# Shaping a nanobody against the glycine cleavage H protein

The most distinctive residue of this site is a lysine on a hairpin turn, the one that carries the lipoyl cofactor in our target, a bacterial glycine cleavage system H protein. The binder is a nanobody of 122 residues. All the structures and changes in binding described here are predicted, and none has been measured.

Target sequence: MKYTEEHEWLRVEDDVVVVGITAHASEQLGDVVFVELPEVGTEVSKDDDAVVIESVKAASDILSPLDGEIVEVNEVLADEPGKVNEDPEGDAWFFKIKASDPSQMDDYMDEAAYKKFIG

Starting nanobody: QVQLQESGGGLVQAGGSLRLSCAASGSNFSTYVMGWYRQAPGKEREFVATITSRGRTGYADSVKGRFTISRDNAKNTVYLQMNSLKPEDTAVYYCAVAERSGGLRIYEYNYWGQGTQVTVSS

Co-folded model of the target and the binder:
Amino acid sequence: MKYTEEHEWLRVEDDVVVVGITAHASEQLGDVVFVELPEVGTEVSKDDDAVVIESVKAASDILSPLDGEIVEVNEVLADEPGKVNEDPEGDAWFFKIKASDPSQMDDYMDEAAYKKFIG
Amino acid sequence: QVQLQESGGGLVQAGGSLRLSCAASGSNFSTYVMGWYRQAPGKEREFVATITSRGRTGYADSVKGRFTISRDNAKNTVYLQMNSLKPEDTAVYYCAVAERSGGLRIYEYNYWGQGTQVTVSS
């Protein structure tokens, strides 16, 4: 599993990468009330806009961590945004991306490095 | 310090339109995330619309397709175009500015306007 400095987690499942936010990010956001997911089939480059998140106190976004194609989104988050707070590192994944350059994963932190990063 | 001034509220019949404006003081407007929230009597404040510094927008389901948020960075102003208004849109509408918190892509809404009343009669 890999982690970004923007508090995203990335998990490889078969030929795709599953993207979500860490529990740390979920706590910083507070109660999530709105999630806008990307459209399936969208081609993205690293740092393109992917997800918009609104909470009772904050706004946030997820930029794509990789070049690739969005192949699946977790539609339940649009209907039940509070799931982001309930299970951020499990059931509340945001999208799956088929990476066009899997070597981009090599620059991201492992769990030990991420835990040092957040202190 | 950011100061926010909403305008454009008023009384309108159902099916009508209003355009809210929110003027912001300060030189960093283009870096802010801006949002509209609303509060009806006896209810909690709820999310309406957001626009990021790069212009990506988001909308609550209850207003999607009827409301449009936009920003004019040259005028330090965010707008909410409200079409096809319904009585349930009656509320005080608040403009808010979110700033980045703690080096994260999390933008806390630290500055709020005083609100402008929107009343939609049937």

Numbering runs sequentially along each chain and follows no antibody scheme. The lysine is the target's K57, flanked by the strands bearing E54 and A59, on a surface rich in acidic residues. Each step makes a mutation in the parent, meaning the best design so far, and is compared with it.

## Step 1: Y to F at position 109

The binder's Y109, in CDR3, hydrogen bonds to the target's E54 and lies against E54, K57, A58 and A59, pairing its backbone with that of K57. With phenylalanine installed, the nanobody is predicted to be an inferior binder. No reliable pose emerges. Since phenylalanine keeps the ring and lacks only the hydroxyl, the bond to E54 probably matters.

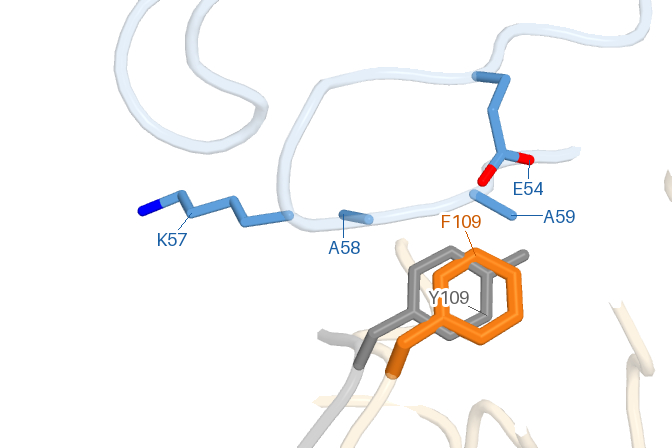
Y to F at position 109 beside the target's E54, K57, A58 and A59, with the old side chain gray, the new one orange and target residues blue. Throughout, dashed lines are the polar contacts of just the one model drawn; a bond that most other predictions lack is treated as absent in the text.

## Step 2: Y to P at position 109

The same tyrosine, which grips the hairpin through both side chain and backbone, now becomes proline. With this in place, the modelled binding is far worse, and the binder cannot be placed with confidence. Proline gives up the ring, the hydroxyl and the backbone NH, so it presumably disturbs strand pairing as well as the bond to E54.

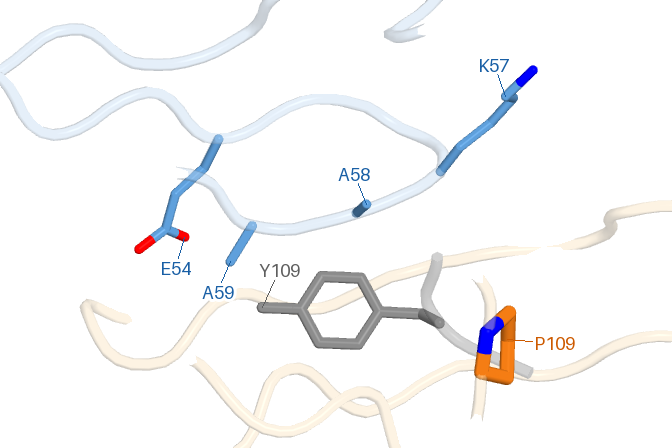
Y to P at position 109, with the target's E54, K57, A58 and A59.

## Step 3: Y to M at position 107

Y107, also in CDR3, rests on the target's A59 and forms a backbone hydrogen bond with it. From what the model says, methionine likely diminishes binding. The pose is too uncertain to read, but a flexible chain may cover the small alanine less well than a flat ring.

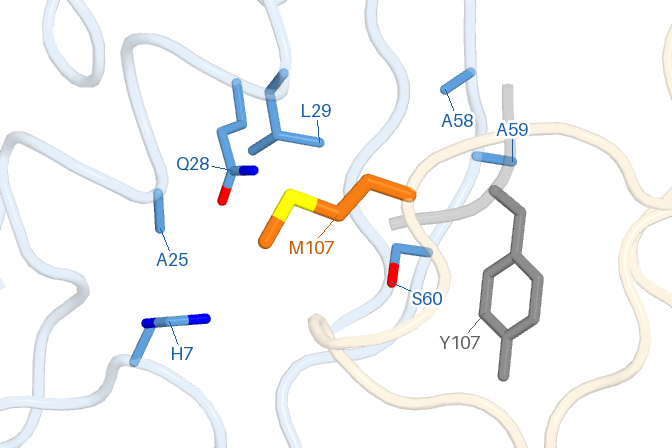
Y to M at position 107, with target residues including Q28, L29 and A59.

## Step 4: R to D at position 100

R100 in CDR3 makes a salt bridge with the target's E6. With aspartate there, we expect a weaker binder. There is no dependable structure to inspect, though reversing the charge would replace an attraction to E6 with a likely repulsion.

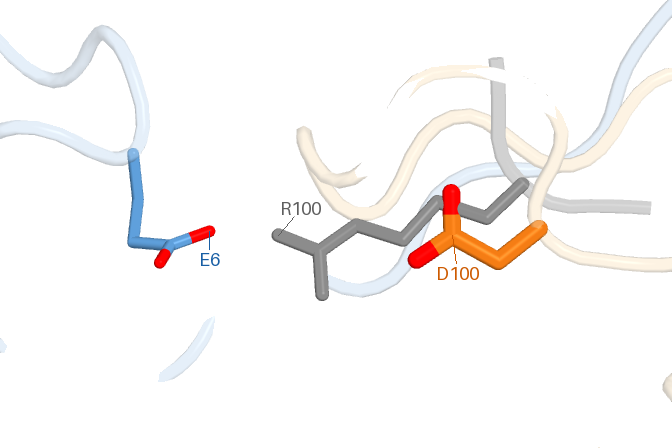
R to D at position 100, with the target's E6.

## Step 5: L to I at position 104

L104 in CDR3 leans on the target's H7. With isoleucine in place, predicted binding is about the same, and the parent stays. The new side chain only grazes the target's E6, H7 and Q28, while the binder's R105 gains a hydrogen bond to the backbone of the target's D61. These small shifts may offset each other.

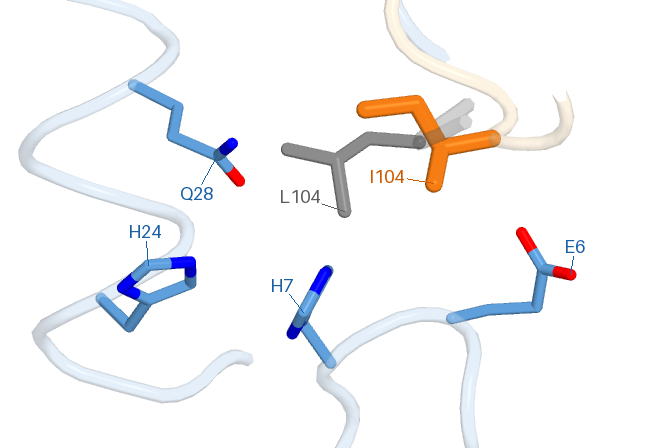
L to I at position 104, with the target's E6, H7, H24 and Q28.

## Step 6: T to H at position 50

T50 in CDR2 sits against the target's E54 and hydrogen bonds to it. The model suggests that histidine weakens binding, and it offers no trustworthy pose. Histidine can donate a hydrogen bond too, but its ring is probably too large for a spot where the binder's Y37, F47 and Y109 also converge on E54.

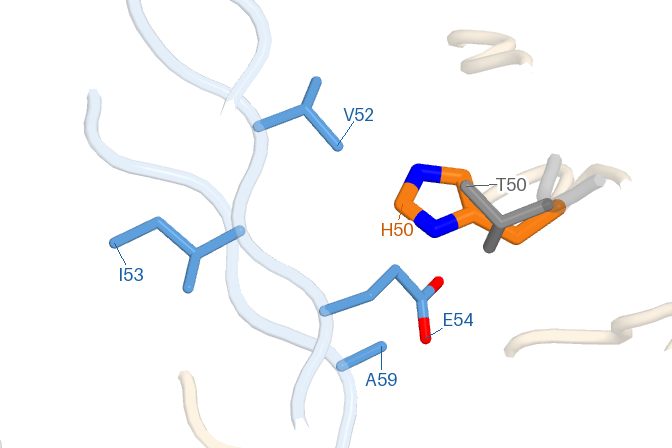
T to H at position 50, with the target's V52, I53, E54 and A59.

## Step 7: Y to I at position 107

We return to the tyrosine that covers the target's A59 and pairs with its backbone. With isoleucine installed, the prediction is a far inferior binder, with no settled pose. Like methionine, isoleucine is hydrophobic without being aromatic, so greasiness alone seems insufficient. Its branching next to the backbone may also hinder the pairing.

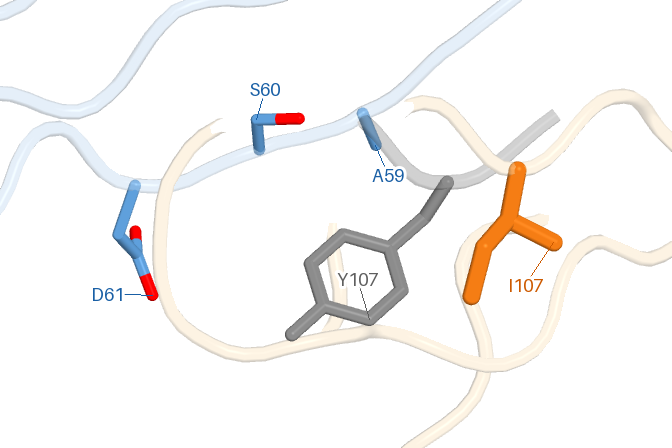
Y to I at position 107, with the target's A59, S60 and D61.

## Step 8: E to I at position 108

E108 in CDR3 only brushes the target's K57 and A58. With isoleucine in place, the binder is predicted to bind better, and this design becomes the parent. I108 touches the same residues just as lightly, while the binder's Y37 picks up the target's V56. The local contacts explain little. Shedding a negative charge near an acidic target may help, as may a compact, strand-favoring residue between the two tyrosines.

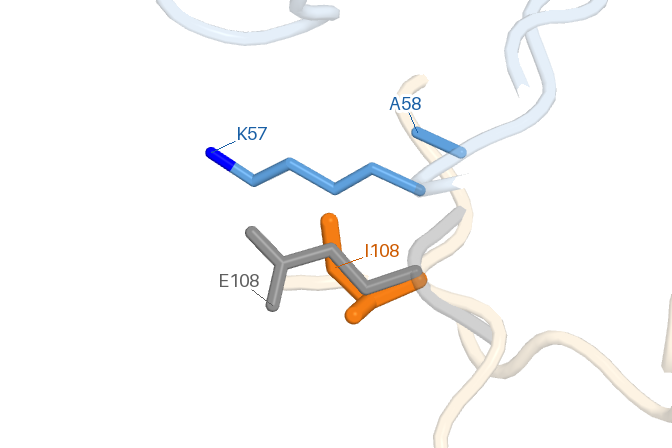
E to I at position 108, with the target's K57 and A58.

## Step 9: N to D at position 110

N110 in CDR3 has no persistent contact with the target. By the model's account, aspartate likely has little effect on binding, so the parent is kept. D110 stays clear of the target too, which suggests that the cost of an acidic residue depends on where it sits.

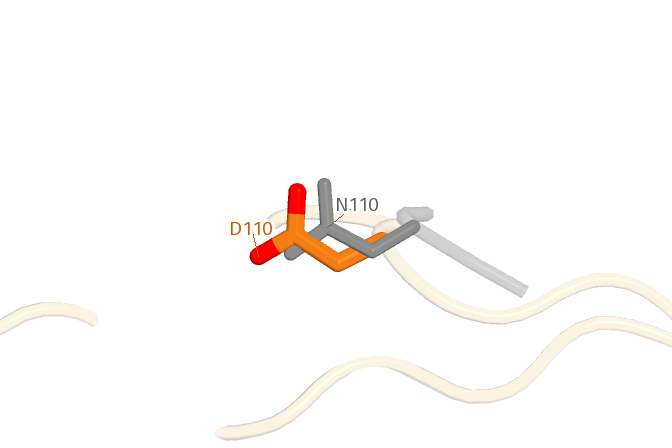
N to D at position 110, with no target residue near enough to draw.

## Step 10: R to Y at position 56

In the parent, R56 of CDR2 lies along the target's D49 and V52 and hydrogen bonds to the backbone of A50. With tyrosine installed, the nanobody is expected to be a much poorer binder. Y56 still reaches D49 and V52 but misses the hydrogen bond. The binder's V33, Y37 and R54 also lose their hold on the target's A59, V56 and L63, respectively. A rigid, neutral ring seems a poor match for this acidic patch.

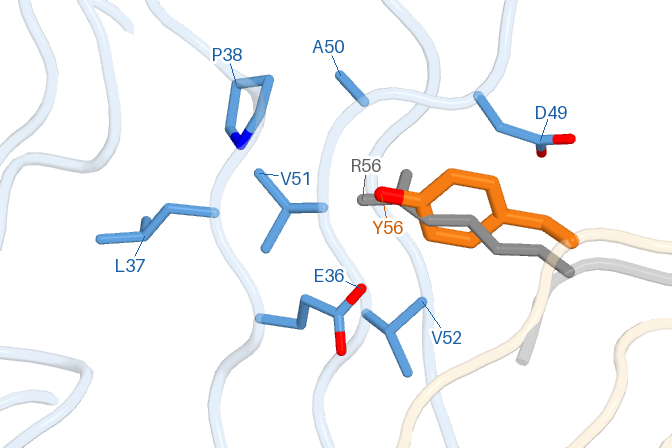
R to Y at position 56, with target residues including D49, A50 and V52.

## Step 11: R to N at position 56

The same arginine, spanning the target's D49, A50 and V52, now becomes asparagine. With this in place, computed binding is far worse. N56 keeps only D49, and the binder's Y37 leaves the target's V56. Gains in CDR3, where L104 meets the target's Q28 and R105 forms a salt bridge with the target's E6, do not compensate. Asparagine probably lacks both the reach and the charge for this position.

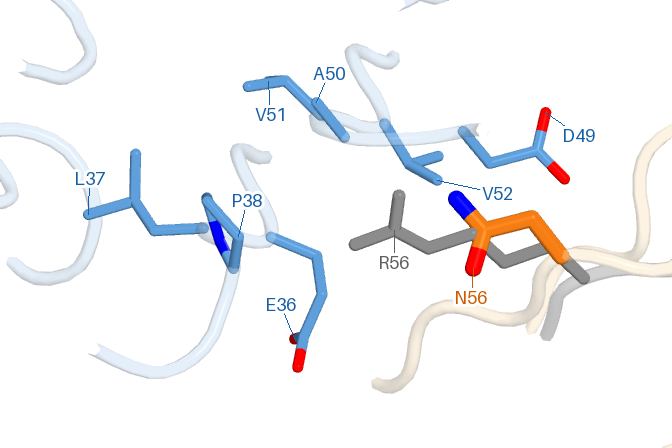
R to N at position 56, with target residues including D49, A50 and V52.

## Step 12: T to R at position 50

T50 is the small CDR2 residue hydrogen bonded to the target's E54. From what the model says, arginine greatly diminishes binding. Its own contacts look attractive: it packs against the target's V52 and E54 and forms salt bridges with the target's E54 and D61, while the binder's R105 gains one with E6. However, the binder's V33, Y37 and R54 lose contacts with the target's A59, V56 and D47 backbone, respectively. The extra bulk probably pushes the surrounding interface out of place.

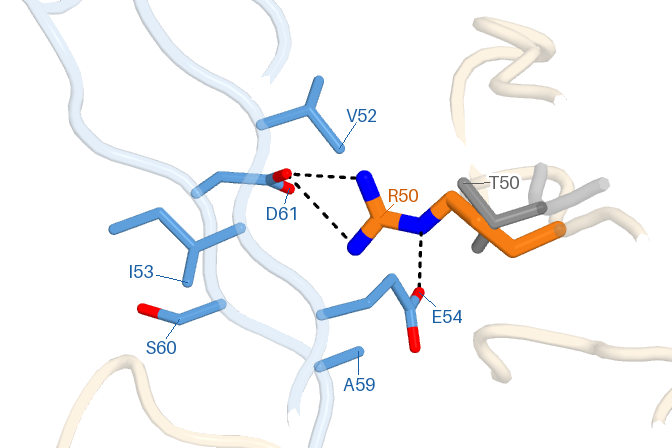
T to R at position 50, with target residues including V52, E54 and D61.

## Step 13: R to K at position 56

Here the arginine that lies on the target's D49 and V52 and bonds to the A50 backbone becomes lysine. With it installed, we expect a roughly equivalent binder, and the parent stays. K56 preserves the packing, although the A50 bond goes and the binder's R54 slips off the target's L63. That bond thus looks dispensable. Length and positive charge, which tyrosine and asparagine fail to combine, are the likelier requirements.

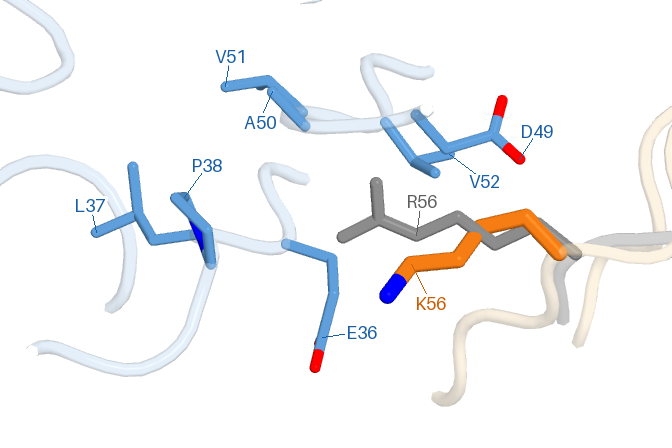
R to K at position 56, with target residues including D49, A50 and V52.

## Step 14: I to Y at position 108

The parent's I108 makes only glancing contact with the target's K57 and A58. With tyrosine in place, the binder is predicted to bind worse. Y108 actually packs against both and hydrogen bonds to the target's Q28, backbone included, but the binder's Y37 and R54 lose the target's V56 and L63. Fitting the ring may shift the binder, so being uncharged is apparently not enough here.

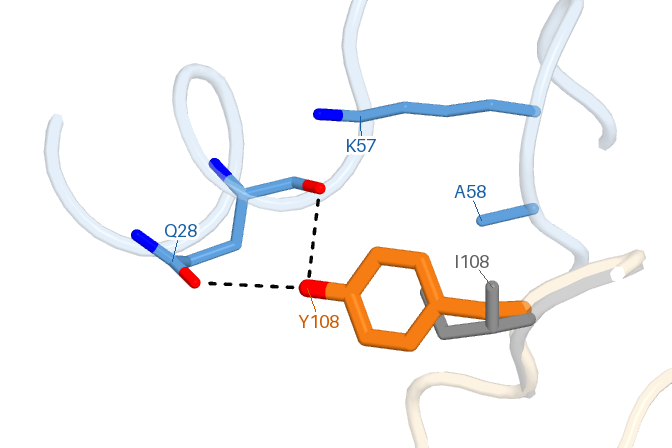
I to Y at position 108, with the target's Q28, K57 and A58.

## Step 15: T to Y at position 50

The threonine that bonds to the target's E54 is now exchanged for a larger hydroxyl-bearing residue. The model indicates that tyrosine sharply reduces binding, and it finds no convincing pose. Histidine, arginine and tyrosine differ in chemistry but are all bigger than threonine, which points to limited room.

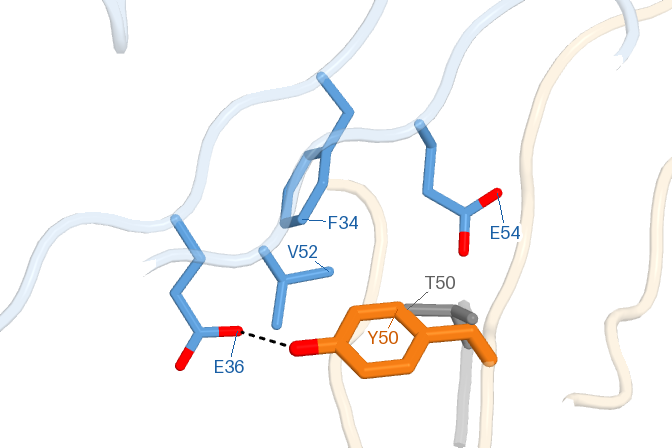
T to Y at position 50, with the target's F34, E36, V52 and E54.

## Step 16: L to V at position 104

The parent still has leucine here, against the target's H7. With valine installed, the nanobody is predicted to be a superior binder and becomes the parent, retaining I108. V104 packs against the target's E6 as well as H7. Isoleucine has the same branching and made little difference, so the smaller size is probably what lets valine settle in.

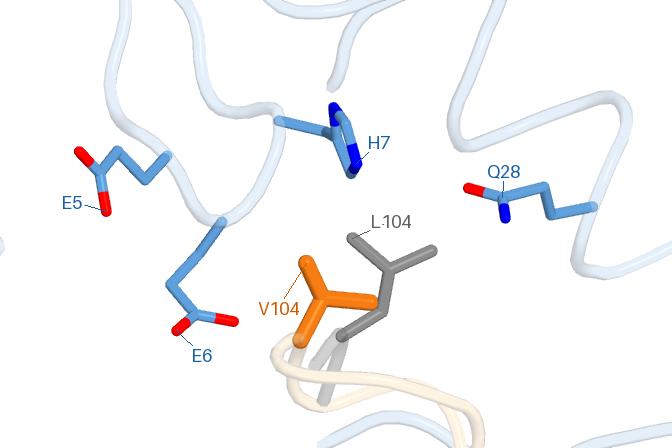
L to V at position 104, with the target's E5, E6, H7 and Q28.

## Step 17: T to V at position 52

The binder's T52, in CDR2, only skims the target's V52 and D61. With valine in place, modelled binding is far worse. Its own contacts are unchanged. The binder's R56 gains packing on the target's A50 but loses D49, while the binder's R54 and V104 lose the target's L63 and E6. Direct contacts do not explain so large a drop. The threonine hydroxyl may support the shape of CDR2 or suit the polar surroundings.

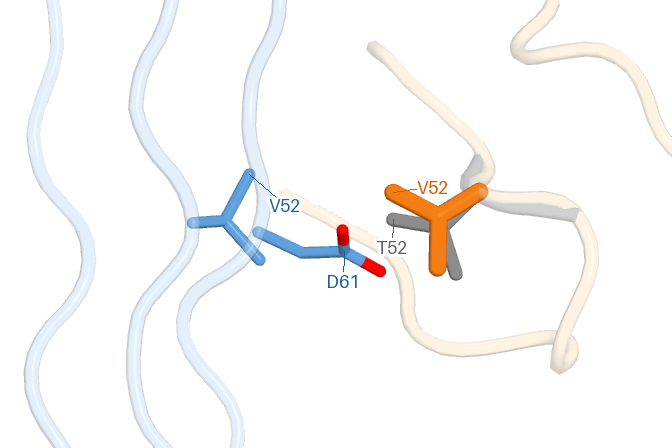
T to V at binder position 52, with the target's V52 and D61.

## The resulting design

The best design carries E to I at position 108 and L to V at position 104. It is predicted to bind far better than the starting nanobody, with a confidently modelled interface.

Final nanobody: QVQLQESGGGLVQAGGSLRLSCAASGSNFSTYVMGWYRQAPGKEREFVATITSRGRTGYADSVKGRFTISRDNAKNTVYLQMNSLKPEDTAVYYCAVAERSGGVRIYIYNYWGQGTQVTVSS

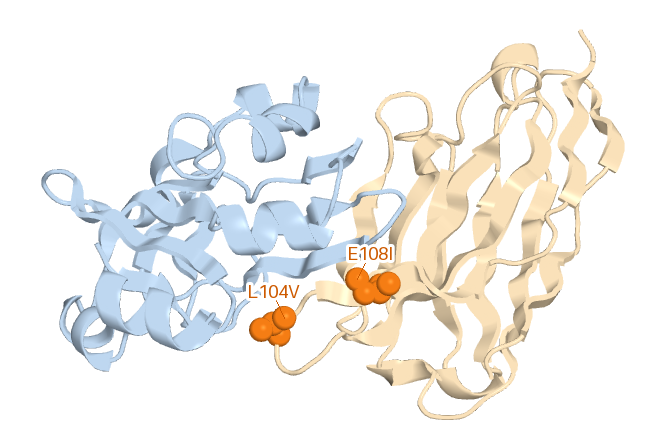
The final complex, with the target pale blue, the binder pale orange and the side chains that differ from the start as orange spheres.

## What this target wants

The predictions favor a binder built around the target's E54 and the hairpin backbone from K57 to A59. That means a tyrosine at binder position 109, hydroxyl included, an aromatic ring at 107 and a small hydrogen-bonding threonine at 50. The framework's Y37 and F47 also meet E54, though neither was varied.

On the acidic flanks, the predictions favor arginine at binder position 100, facing the target's E6, and arginine or lysine at 56, beside the target's D49. The binder's R54 and R105, also untested, add salt bridges to the target's D49 and D61. Compact hydrophobic residues do best in CDR3 at 104 (valine) and 108 (isoleucine), while 110 tolerates aspartate.

The predictions argue against bulk at binder positions 50 and 108, neutral residues at 56, an acid at 100, aliphatic chains at 107, proline at 109, and removing the hydroxyl at 52 or 109. Extra contacts from a large side chain are a poor guide on this surface, because they can come at the expense of the fit elsewhere.